Interviewer: The target is a ubiquitin-like domain-containing protein from unclassified Candidatus Arthromitus, and the sequence here may be just one domain of it. Target sequence: MVYIQVCIPEKNRIYDFKISTQLNIATLKSLILEAVYNVKYDNEFIRENYLFLSFNDNKKLEDDLTIDDYAIHNGEKFLLI
The binder is an antibody Fv, numbered sequentially along each chain rather than by an antibody scheme. Starting VH and VL: VH: QVQLVQSGAEVKKPGSSVKVSCKASGGTFSRHAISWVRQAPGQGLEWMGWIILSSGETNYAQKFQGRVIITADESSNTAYMELNSLKSEDTAVYYCAKGGFASFSNYAIELLTPIDIWGQGTMVTVSS VL: DIVLTQTPLSLPVSLGDQASISCRSSQSLLDSDGFSVYHWYLQKPGQSPKLLIYKVSNRESGVPDRFSGSGSGTDFTLKISRVEAEDLGVYFCSQETFDLTTTFGAGTKLELK

Computed backbone of the complex, before any changes:
């Protein structure tokens, strides 16, 4: 498990998550959206409408990669836009 | 639009039990915790525990273990707090509140949120 | 167990004053494998508590910009730059953790001199 912060500008809020490091980014986006909006979107909608970016450099994290693939450490901050 | 509406005030005798209801409307609470927090007259806030409506999973403050039972009815979007073996020091306003924790996909993610939506409170008076 | 110590417990002010309220956690939850989050609440007489500041420094929607929060580690501060009558009441800090518990401070009563 790793602790991350997710800024969601659409909600004007920063959310604190503890996440499994074996999740891929597509699944992570789906779970965050369910947690925040309480809607289970289909994967194609999420892929077309939401990006998961590193907060510091706005680099996109790729849907098929995992949290482990990015060597994410506790307290890292992201954007979901 | 999200609201928590609690049952009315109660007067109880020592040794009895009380059960307070908390109905949620205007939003989604199935994965989020509903906490119970009490406040004795002139005192601070005391967290008692929470329940996740969808799973029925509970977590109790150690002080209240063995005396408090928190339950839920997901179909009516209602949480309940039952406090047993009442004493005069249990005289307080009891609040239900949304927030503090949510869990998804068997703890694959956990969300930590502030307690941000409070019920109106339920006064419970324990007197002989 | 974690204790949140608020100072002062009573803060008499005149309208227009600055006010500063401190909250100290008895234990860093970094030592307990916990990421912890600190919040501030205002409870006006006869009302339920209301969230003012979440995650140390973020104002909840509708909270005036005269409220600010700061701090790190175990020490956190709420400041009101210019107290108005609607700000009177009891202020509580809270600490939430991934060990699934919530702790509240004893409260600070902001009241007129």
Where does the binder sit?

Designer: On a face built from the target's strand residues Y3, Q5 and R13 to I19, plus helix residues such as L31, E34 and A35. It mixes greasy patches with charges: R13 and K18 are positive, D16 and E34 negative. In the starting model, the long CDR-H3 of VH runs along F17, I19 and L31, while VL covers Y3, D16 and R13. Every structure and every verdict on binding here is computed; nothing is measured. The starting design is the first reference.

Interviewer: Would the binder bind better or worse after the VL replacements G34T and F35Y, both in CDR-L1?

Designer: Better, by prediction, and both carry forward. G34 only grazes the target's Y3, and T34 has no steady contact. F35 lies against Y3 and D16; Y35 keeps Y3 alone. VH L111 also loses its contact with A35. The contacts therefore don't explain the gain, and the two replacements can't be separated.

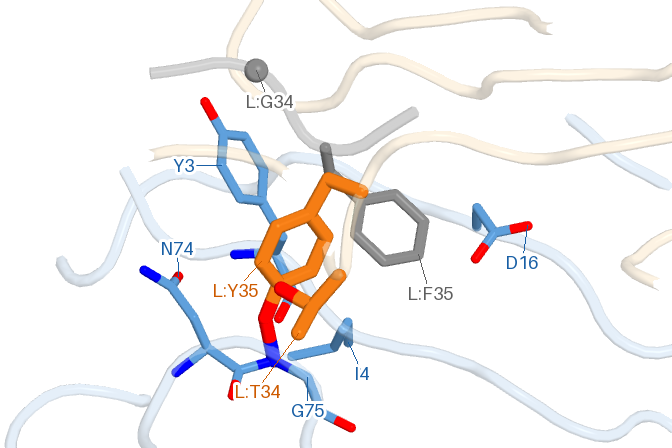
VL replacements G34T and F35Y near target residues Y3, D16 and G75, with old side chains gray, new ones orange and the target's blue. Only one of the repeated predictions is pictured each time, with dashes for its possible hydrogen bonds; a bond that most other predictions lack is treated as absent in the text.

Interviewer: Next come VH Y107S in CDR-H3, VL D33N in CDR-L1 and VL T97S in CDR-L3. Is this mutant worse at binding than the reference?

Designer: No, the two are predicted to be comparable, so the reference stays. Residue 107 only brushes the target's M1, as Y or as S, and VL 33 and 97 have no steady contact before or after. VH I109 gains a contact with I32. Little changes at the interface, which probably explains the similar result.

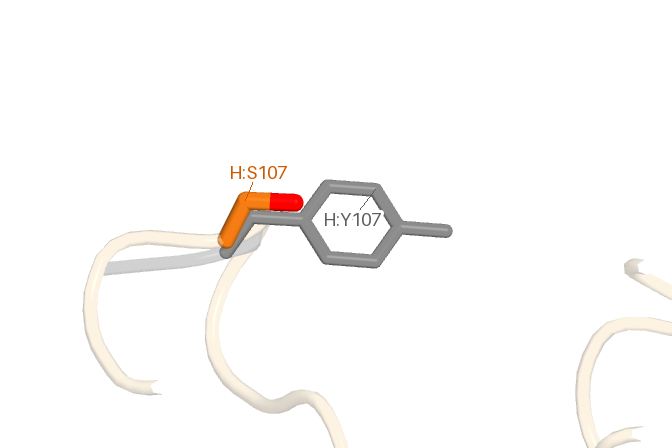
VH replacement Y107S, with no target residue close enough to be drawn.

Interviewer: Would you be so kind as to tell me whether the mutant with VH S105T, VH I109W and VL N58T binds more tightly or more loosely than the reference?

Designer: Far more loosely, the prediction says, so none is kept. In CDR-H3, I109 nestles against F17, I19 and L31. W109 loses all three and keeps only a backbone-to-backbone hydrogen bond with K18. S105 rests on L31, which T105 hardly reaches, and N58 in CDR-L2 gives up a faint touch on I14. The whole pose shifts. The bulk of W is a likely culprit, though the three changes come together.

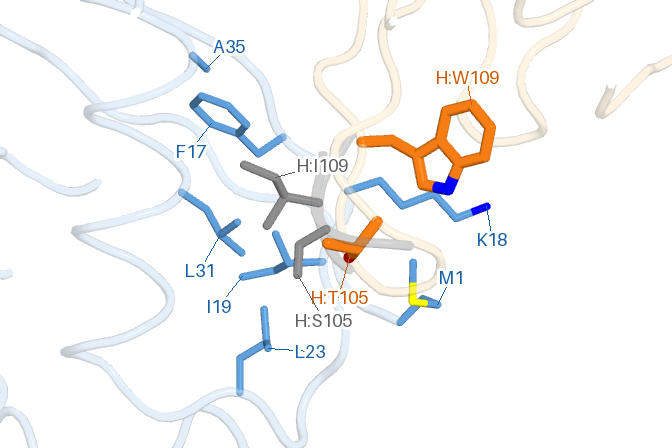
VH replacements I109W and S105T near target residues F17, K18, I19 and L31.

Interviewer: Would the binder bind better or worse after VH S103K, VL V37Y and VL T97S?

Designer: Worse, apparently, in the model's ranking; the reference is unchanged. V37 in CDR-L1 sits against D16, and so does Y37. K103 in CDR-H3 and S97 find no steady contact, like the residues they replace. The losses are nearby: VL K55 drops its hydrogen bond to Q5 and its contact with I14, and VL E60 loses its salt bridge with R13. A larger side chain at 37 may disturb these neighbors, but that is only an inference.

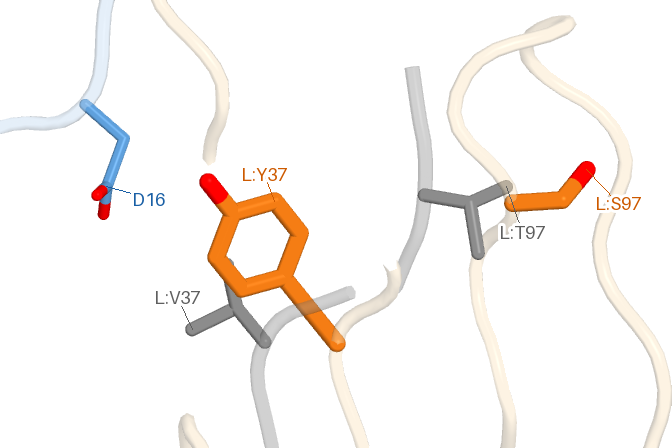
VL replacements V37Y and T97S near target residue D16.

Interviewer: Now VH D116E in CDR-H3 and VL Y35F, which restores the original F. Is this mutant worse at binding than the reference?

Designer: No, they're predicted to be about equal, and the reference keeps D116 and Y35. E116 maintains the salt bridge that D116 makes with R13, as expected when the negative charge is preserved. F35 touches Y3 and D16, where Y35 touches Y3 alone. The earlier gain therefore can't be pinned on the hydroxyl of Y35.

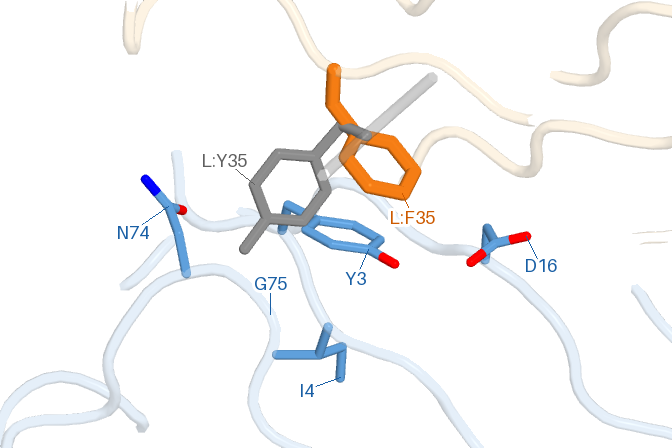
VL replacement Y35F near target residues Y3, D16 and G75.

Interviewer: Would you tell me whether the mutant with VH S105G, VH Y107S and VL E96V binds more tightly or more loosely?

Designer: More tightly than the reference, according to the prediction, so all three carry forward. S105 rests on L31, while G105 only skims it. S107 still just brushes M1, and VL 96, in CDR-L3, has no steady contact as E or V. I109 gains I32 and L112 gains D16, but VH R31 now lies near the like-charged K40. K55 loses Q5 and I14, and E60 loses R13. That balance doesn't explain the gain. Y107S made no clear difference in its earlier company, but G105 and V96 remain entangled.

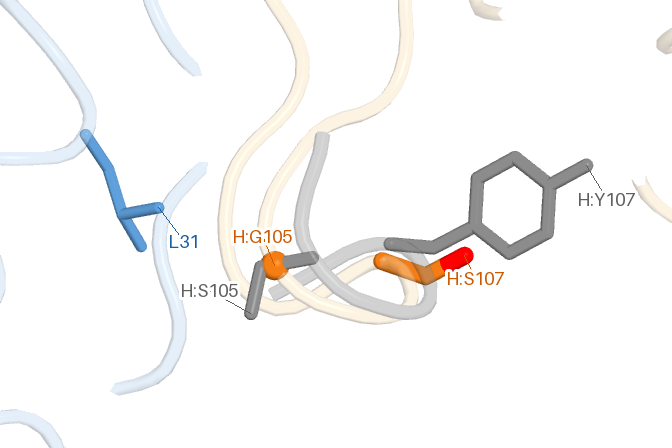
VH replacements Y107S and S105G near target residue L31.

Interviewer: Would the binder bind better or worse after VH F104L, VH L112F and VL F98Y?

Designer: Worse, on the model's reckoning, and none is kept. L104 covers E34 and A35 just as F104 does. F112 keeps the backbone pairing with D16 and adds contact with K18. In CDR-L3, though, the backbone of F98 hydrogen-bonds to K18, and Y98 has no steady contact at all. VH H32 and D116 gain polar links to A35, N38 and R13, yet the ranking still falls. Losing the anchor at 98 is a plausible reason, not a proven one.

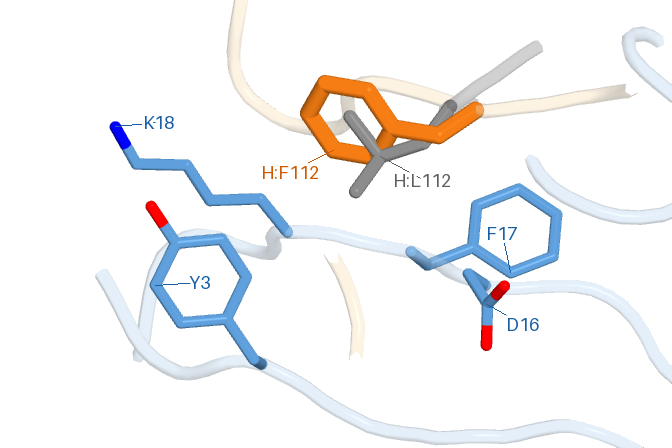
VH replacement L112F near target residues D16, F17 and K18.

Interviewer: F104L returns, now with VH G105D and VL F98T. Is this mutant worse at binding than the reference?

Designer: Yes, far worse by prediction, so the reference stands. L104 again holds E34 and A35. D105 rests on L31, a poor partner for a charged side chain. T98 trades the backbone hydrogen bond to K18 for one to Y3, and A108 loses its contact with L23. The charge against a greasy leucine may well contribute, but the share of each replacement is unknown.

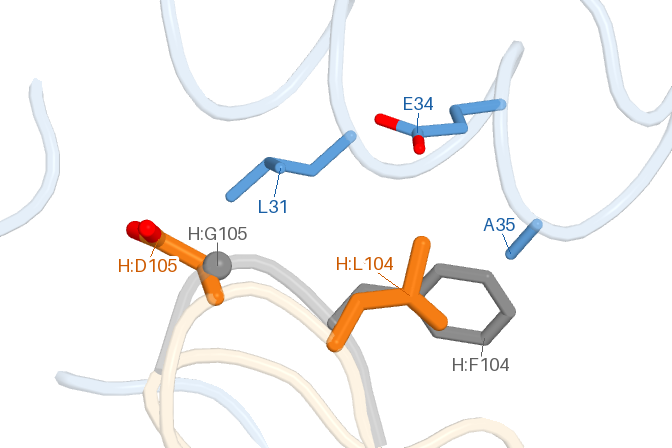
VH replacements F104L and G105D near target residues L31, E34 and A35.

Interviewer: Does the mutant with VH G105F and VH E110Q bind more tightly or more loosely than the reference?

Designer: More loosely, the model suggests, and neither is kept. F105 gains real contact with L31, where G105 has almost none, but I109 loses I32. E110 pairs backbone to backbone with K18; Q110 keeps that pairing and lies against K18 too. What Q lacks is the negative charge facing a lysine, which may matter. Extra contact at 105 evidently doesn't rescue the pair.

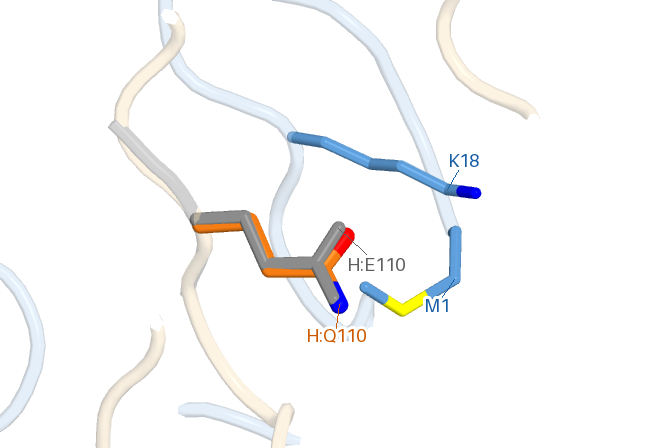
VH replacement E110Q near target residues M1 and K18.

Interviewer: Would the binder bind better or worse after VH G105L and VH A108S?

Designer: Much worse, in the predicted ranking, so G105 and A108 stay. L105 gains contact with L31. A108 pairs with S20 through its backbone and rests its methyl on L23; S108 keeps the pairing but loses L23. A polar hydroxyl probably suits that greasy neighbor less well, though L105 could share the blame.

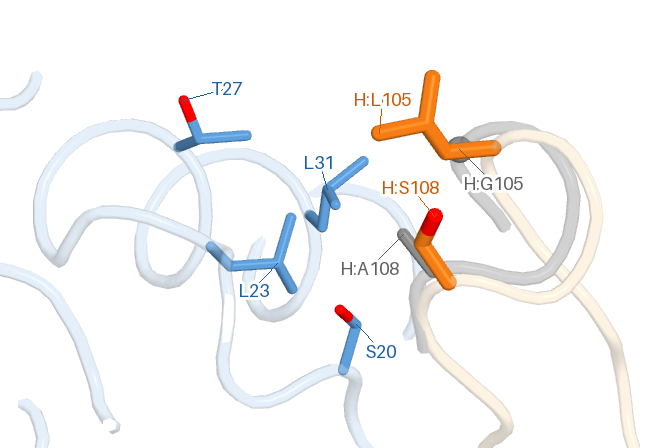
VH replacements A108S and G105L near target residues S20, L23 and L31.

Interviewer: Is the mutant with VH I109Y and VH L112H worse at binding than the reference?

Designer: Yes, worse, as far as the prediction goes, and the reference is unchanged. I109 lies among F17, I19, L31 and I32. Y109 leaves them for M1 and K18. H112 still contacts D16, now with a hydrogen bond in place of the backbone pairing. Nearby, A108 loses S20 and L23. Y is probably too large and polar for the pocket that holds I109, but H112 changes at the same time.

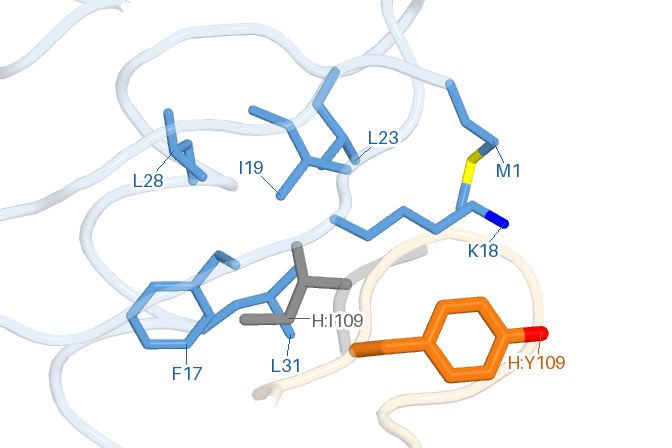
VH replacement I109Y near target residues F17, K18, I19 and L31.

Interviewer: And the mutant with VH G105A and VL Y35L: more tightly or more loosely?

Designer: Neither; it is predicted to bind about as well, so the reference stays. A105 gains contact with L31, while I109 loses I32. Y35 touches Y3 and D16 and hydrogen-bonds to D16; L35 keeps only Y3. The small gains and losses may offset one another, but the pair can't show which replacement does what.

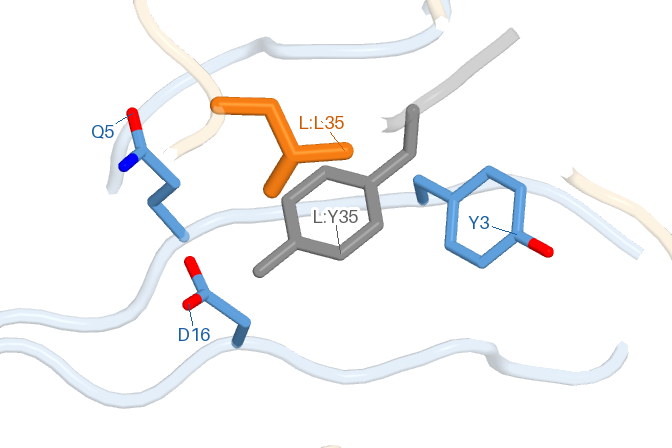
VL replacement Y35L near target residues Y3, Q5 and D16, with the old binder laid onto the new pose.

Interviewer: Would the binder bind better or worse after VH R31M and VL F98K?

Designer: Far worse, by the model's estimate, and both are dropped. In CDR-H1, R31 forms a salt bridge with E34, despite lying near K40. M31 has no charge to offer and no steady contact. K98 loses the backbone hydrogen bond to K18 that F98 makes. Losing the E34 salt bridge is a reasonable partial explanation, as is placing a positive side chain in K18's neighborhood.

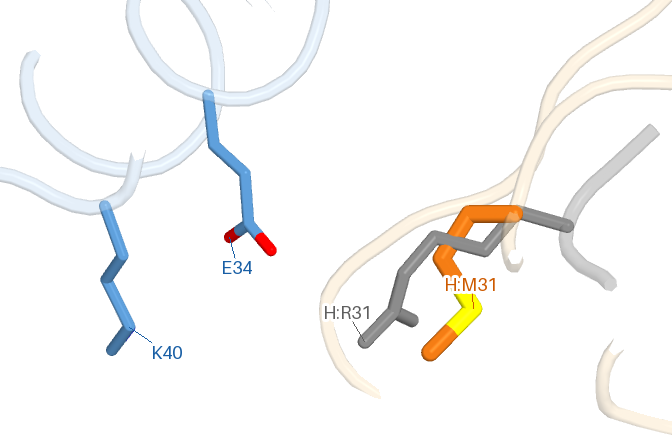
VH replacement R31M near target residues E34 and K40.

Interviewer: Is the mutant with VL Y35W and VL L100R worse at binding than the reference?

Designer: No, it's better, by prediction, and both carry forward. Y35 touches Y3 and D16. W35 reaches Y3, Q5, D16 and G75 and retains the hydrogen bond to D16. L100 in CDR-L3 merely grazes K18, and R100 has no steady contact. K55 regains its hydrogen bond to Q5. The broad aromatic surface of W offers a likely reason, although R100 arrives with it.

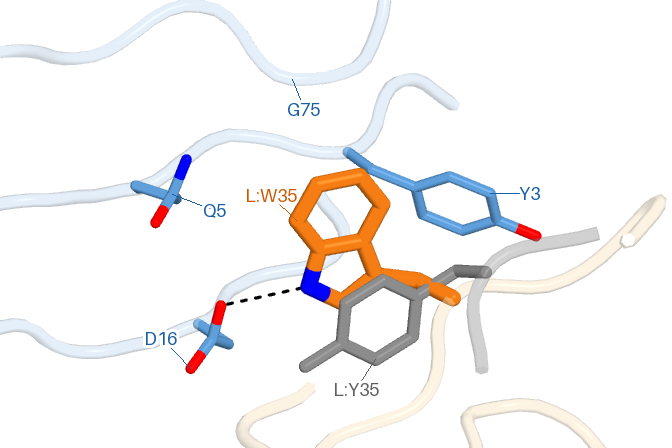
VL replacement Y35W near target residues Y3, Q5, D16 and G75.

Interviewer: Does the mutant with VH L111H and VL Y54D bind more tightly or more loosely?

Designer: Far more loosely, the prediction indicates, so L111 and Y54 stay. L111 covers Y15 and F17; H111 keeps only F17. Framework residue Y54 rests on R13, and D54 forms a salt bridge with it instead. Even that apparently favorable charge pairing doesn't save the mutant. H is more polar than L, a likely handicap beside aromatic rings. K55 also loses Q5 and I14 side-chain contact.

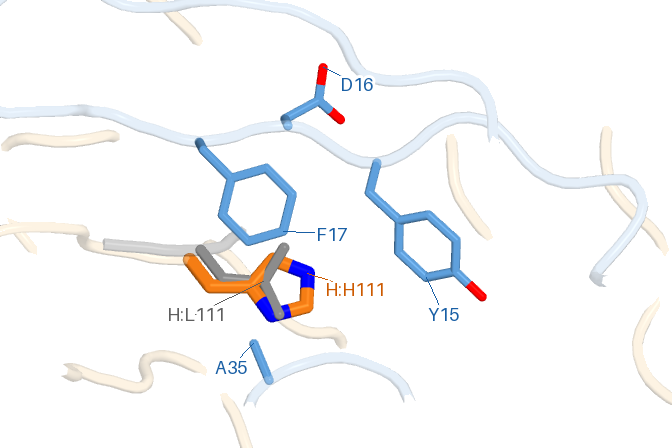
VH replacement L111H near target residues Y15, F17 and A35.

Interviewer: Would the binder bind better or worse after VH I109V and VL V37S?

Designer: Neither, it should be similar in the model's view; the reference keeps I109 and V37. V109 still reaches F17, I19 and L31, missing only I32. S37 hardly meets D16, where V37 rests. V is close to I in shape and greasiness, which probably explains why the pocket accepts it.

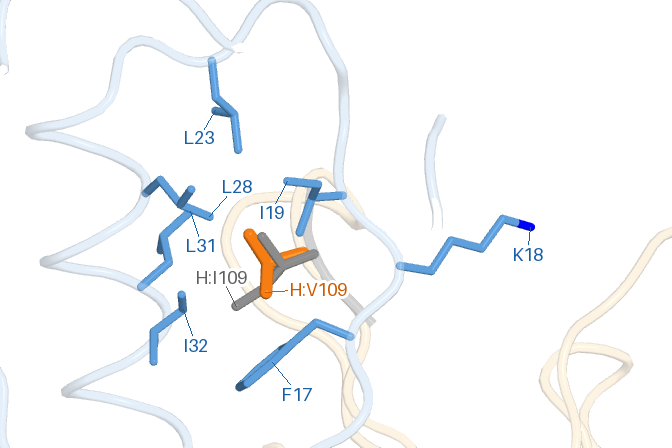
VH replacement I109V near target residues F17, I19, L31 and I32.

Interviewer: Is the mutant with VH A108T, VL T34Y and VL F98V worse at binding than the reference?

Designer: Yes, far worse, if the prediction holds, and none is kept. T108 retains S20 and L23. Y34 gains Y3, N74 and G75, but W35 gives up Q5, G75 and its hydrogen bond to D16. F98 spans Y3, D16, F17 and K18, whereas V98 has no steady contact. The smaller V likely can't cover that surface, though the crowding around W35 may also count.

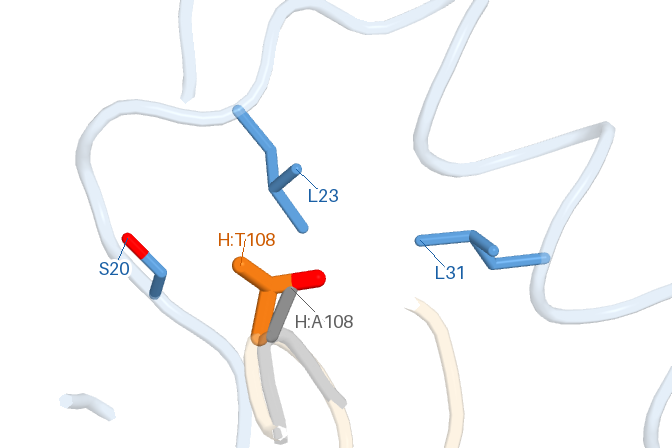
VH replacement A108T near target residues S20, L23 and L31.

Interviewer: Does the mutant with VH L111Y and VL Y54R bind more tightly or more loosely than the reference?

Designer: More loosely, in the computed ranking, so the reference stands. Y111 keeps Y15 and F17 and even adds A35, so lost contact there isn't the answer. R54 still lies against R13, but now two positive charges face each other. That repulsion is a plausible cause, with Y111 not excluded.

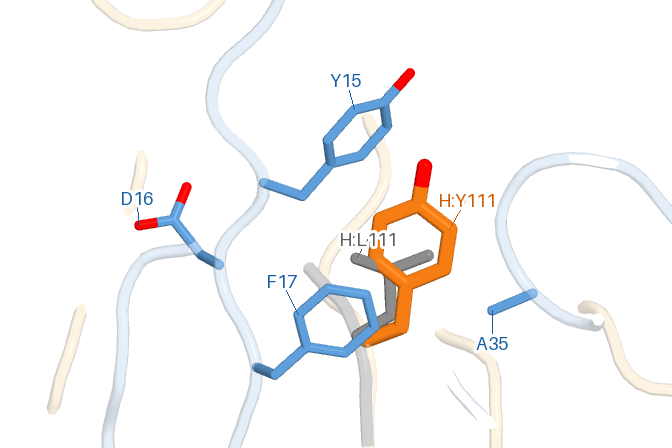
VH replacement L111Y near target residues Y15, F17 and A35.

Interviewer: Which design finishes as the best?

Designer: The mutant that introduces W35 and R100. Relative to the start, it carries S105G and Y107S in VH, and G34T, F35W, E96V and L100R in VL. It is predicted to bind far better than the starting design, and the model is confident in its interface. Final VH and VL: VH: QVQLVQSGAEVKKPGSSVKVSCKASGGTFSRHAISWVRQAPGQGLEWMGWIILSSGETNYAQKFQGRVIITADESSNTAYMELNSLKSEDTAVYYCAKGGFASFGNSAIELLTPIDIWGQGTMVTVSS VL: DIVLTQTPLSLPVSLGDQASISCRSSQSLLDSDTWSVYHWYLQKPGQSPKLLIYKVSNRESGVPDRFSGSGSGTDFTLKISRVEAEDLGVYFCSQVTFDRTTTFGAGTKLELK

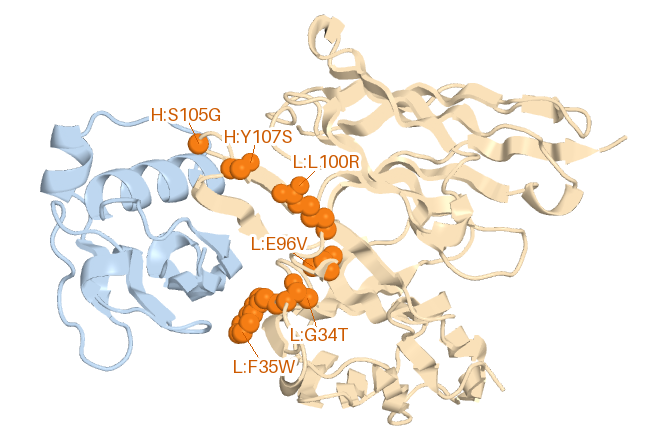
The whole final complex, with the target pale blue, the binder pale orange and the side chains that differ from the start as orange spheres.

Interviewer: What does this target want from a binder?

Designer: The predictions favor a greasy CDR-H3 core. VH 109 wants a compact branched side chain against F17, I19 and L31: V is tolerated, while W and Y appear only in weaker mutants. VH 111 favors L over H or Y, and VH 108 favors small A over S or T, though each of those tests includes other changes.

At VH 105, small looks safest. G is in the best design and A seems tolerated, while D, F, L and T all come with losses, even where contact with L31 grows.

On VL, position 35 accepts F, Y or L, but W gives the widest reach over Y3, Q5, D16 and G75. Position 98 favors F; Y, T, K and V all accompany weaker predictions.

Charge matters too. Keep R31 for E34 and a negative residue at VH 110 near K18, and avoid a positive one at VL 54 beside R13. D54 fares no better in its pairing, so Y is the safer choice. D or E seems to serve at VH 116. Most of these lessons come from combined replacements, so they are leads for single-change tests, not settled rules.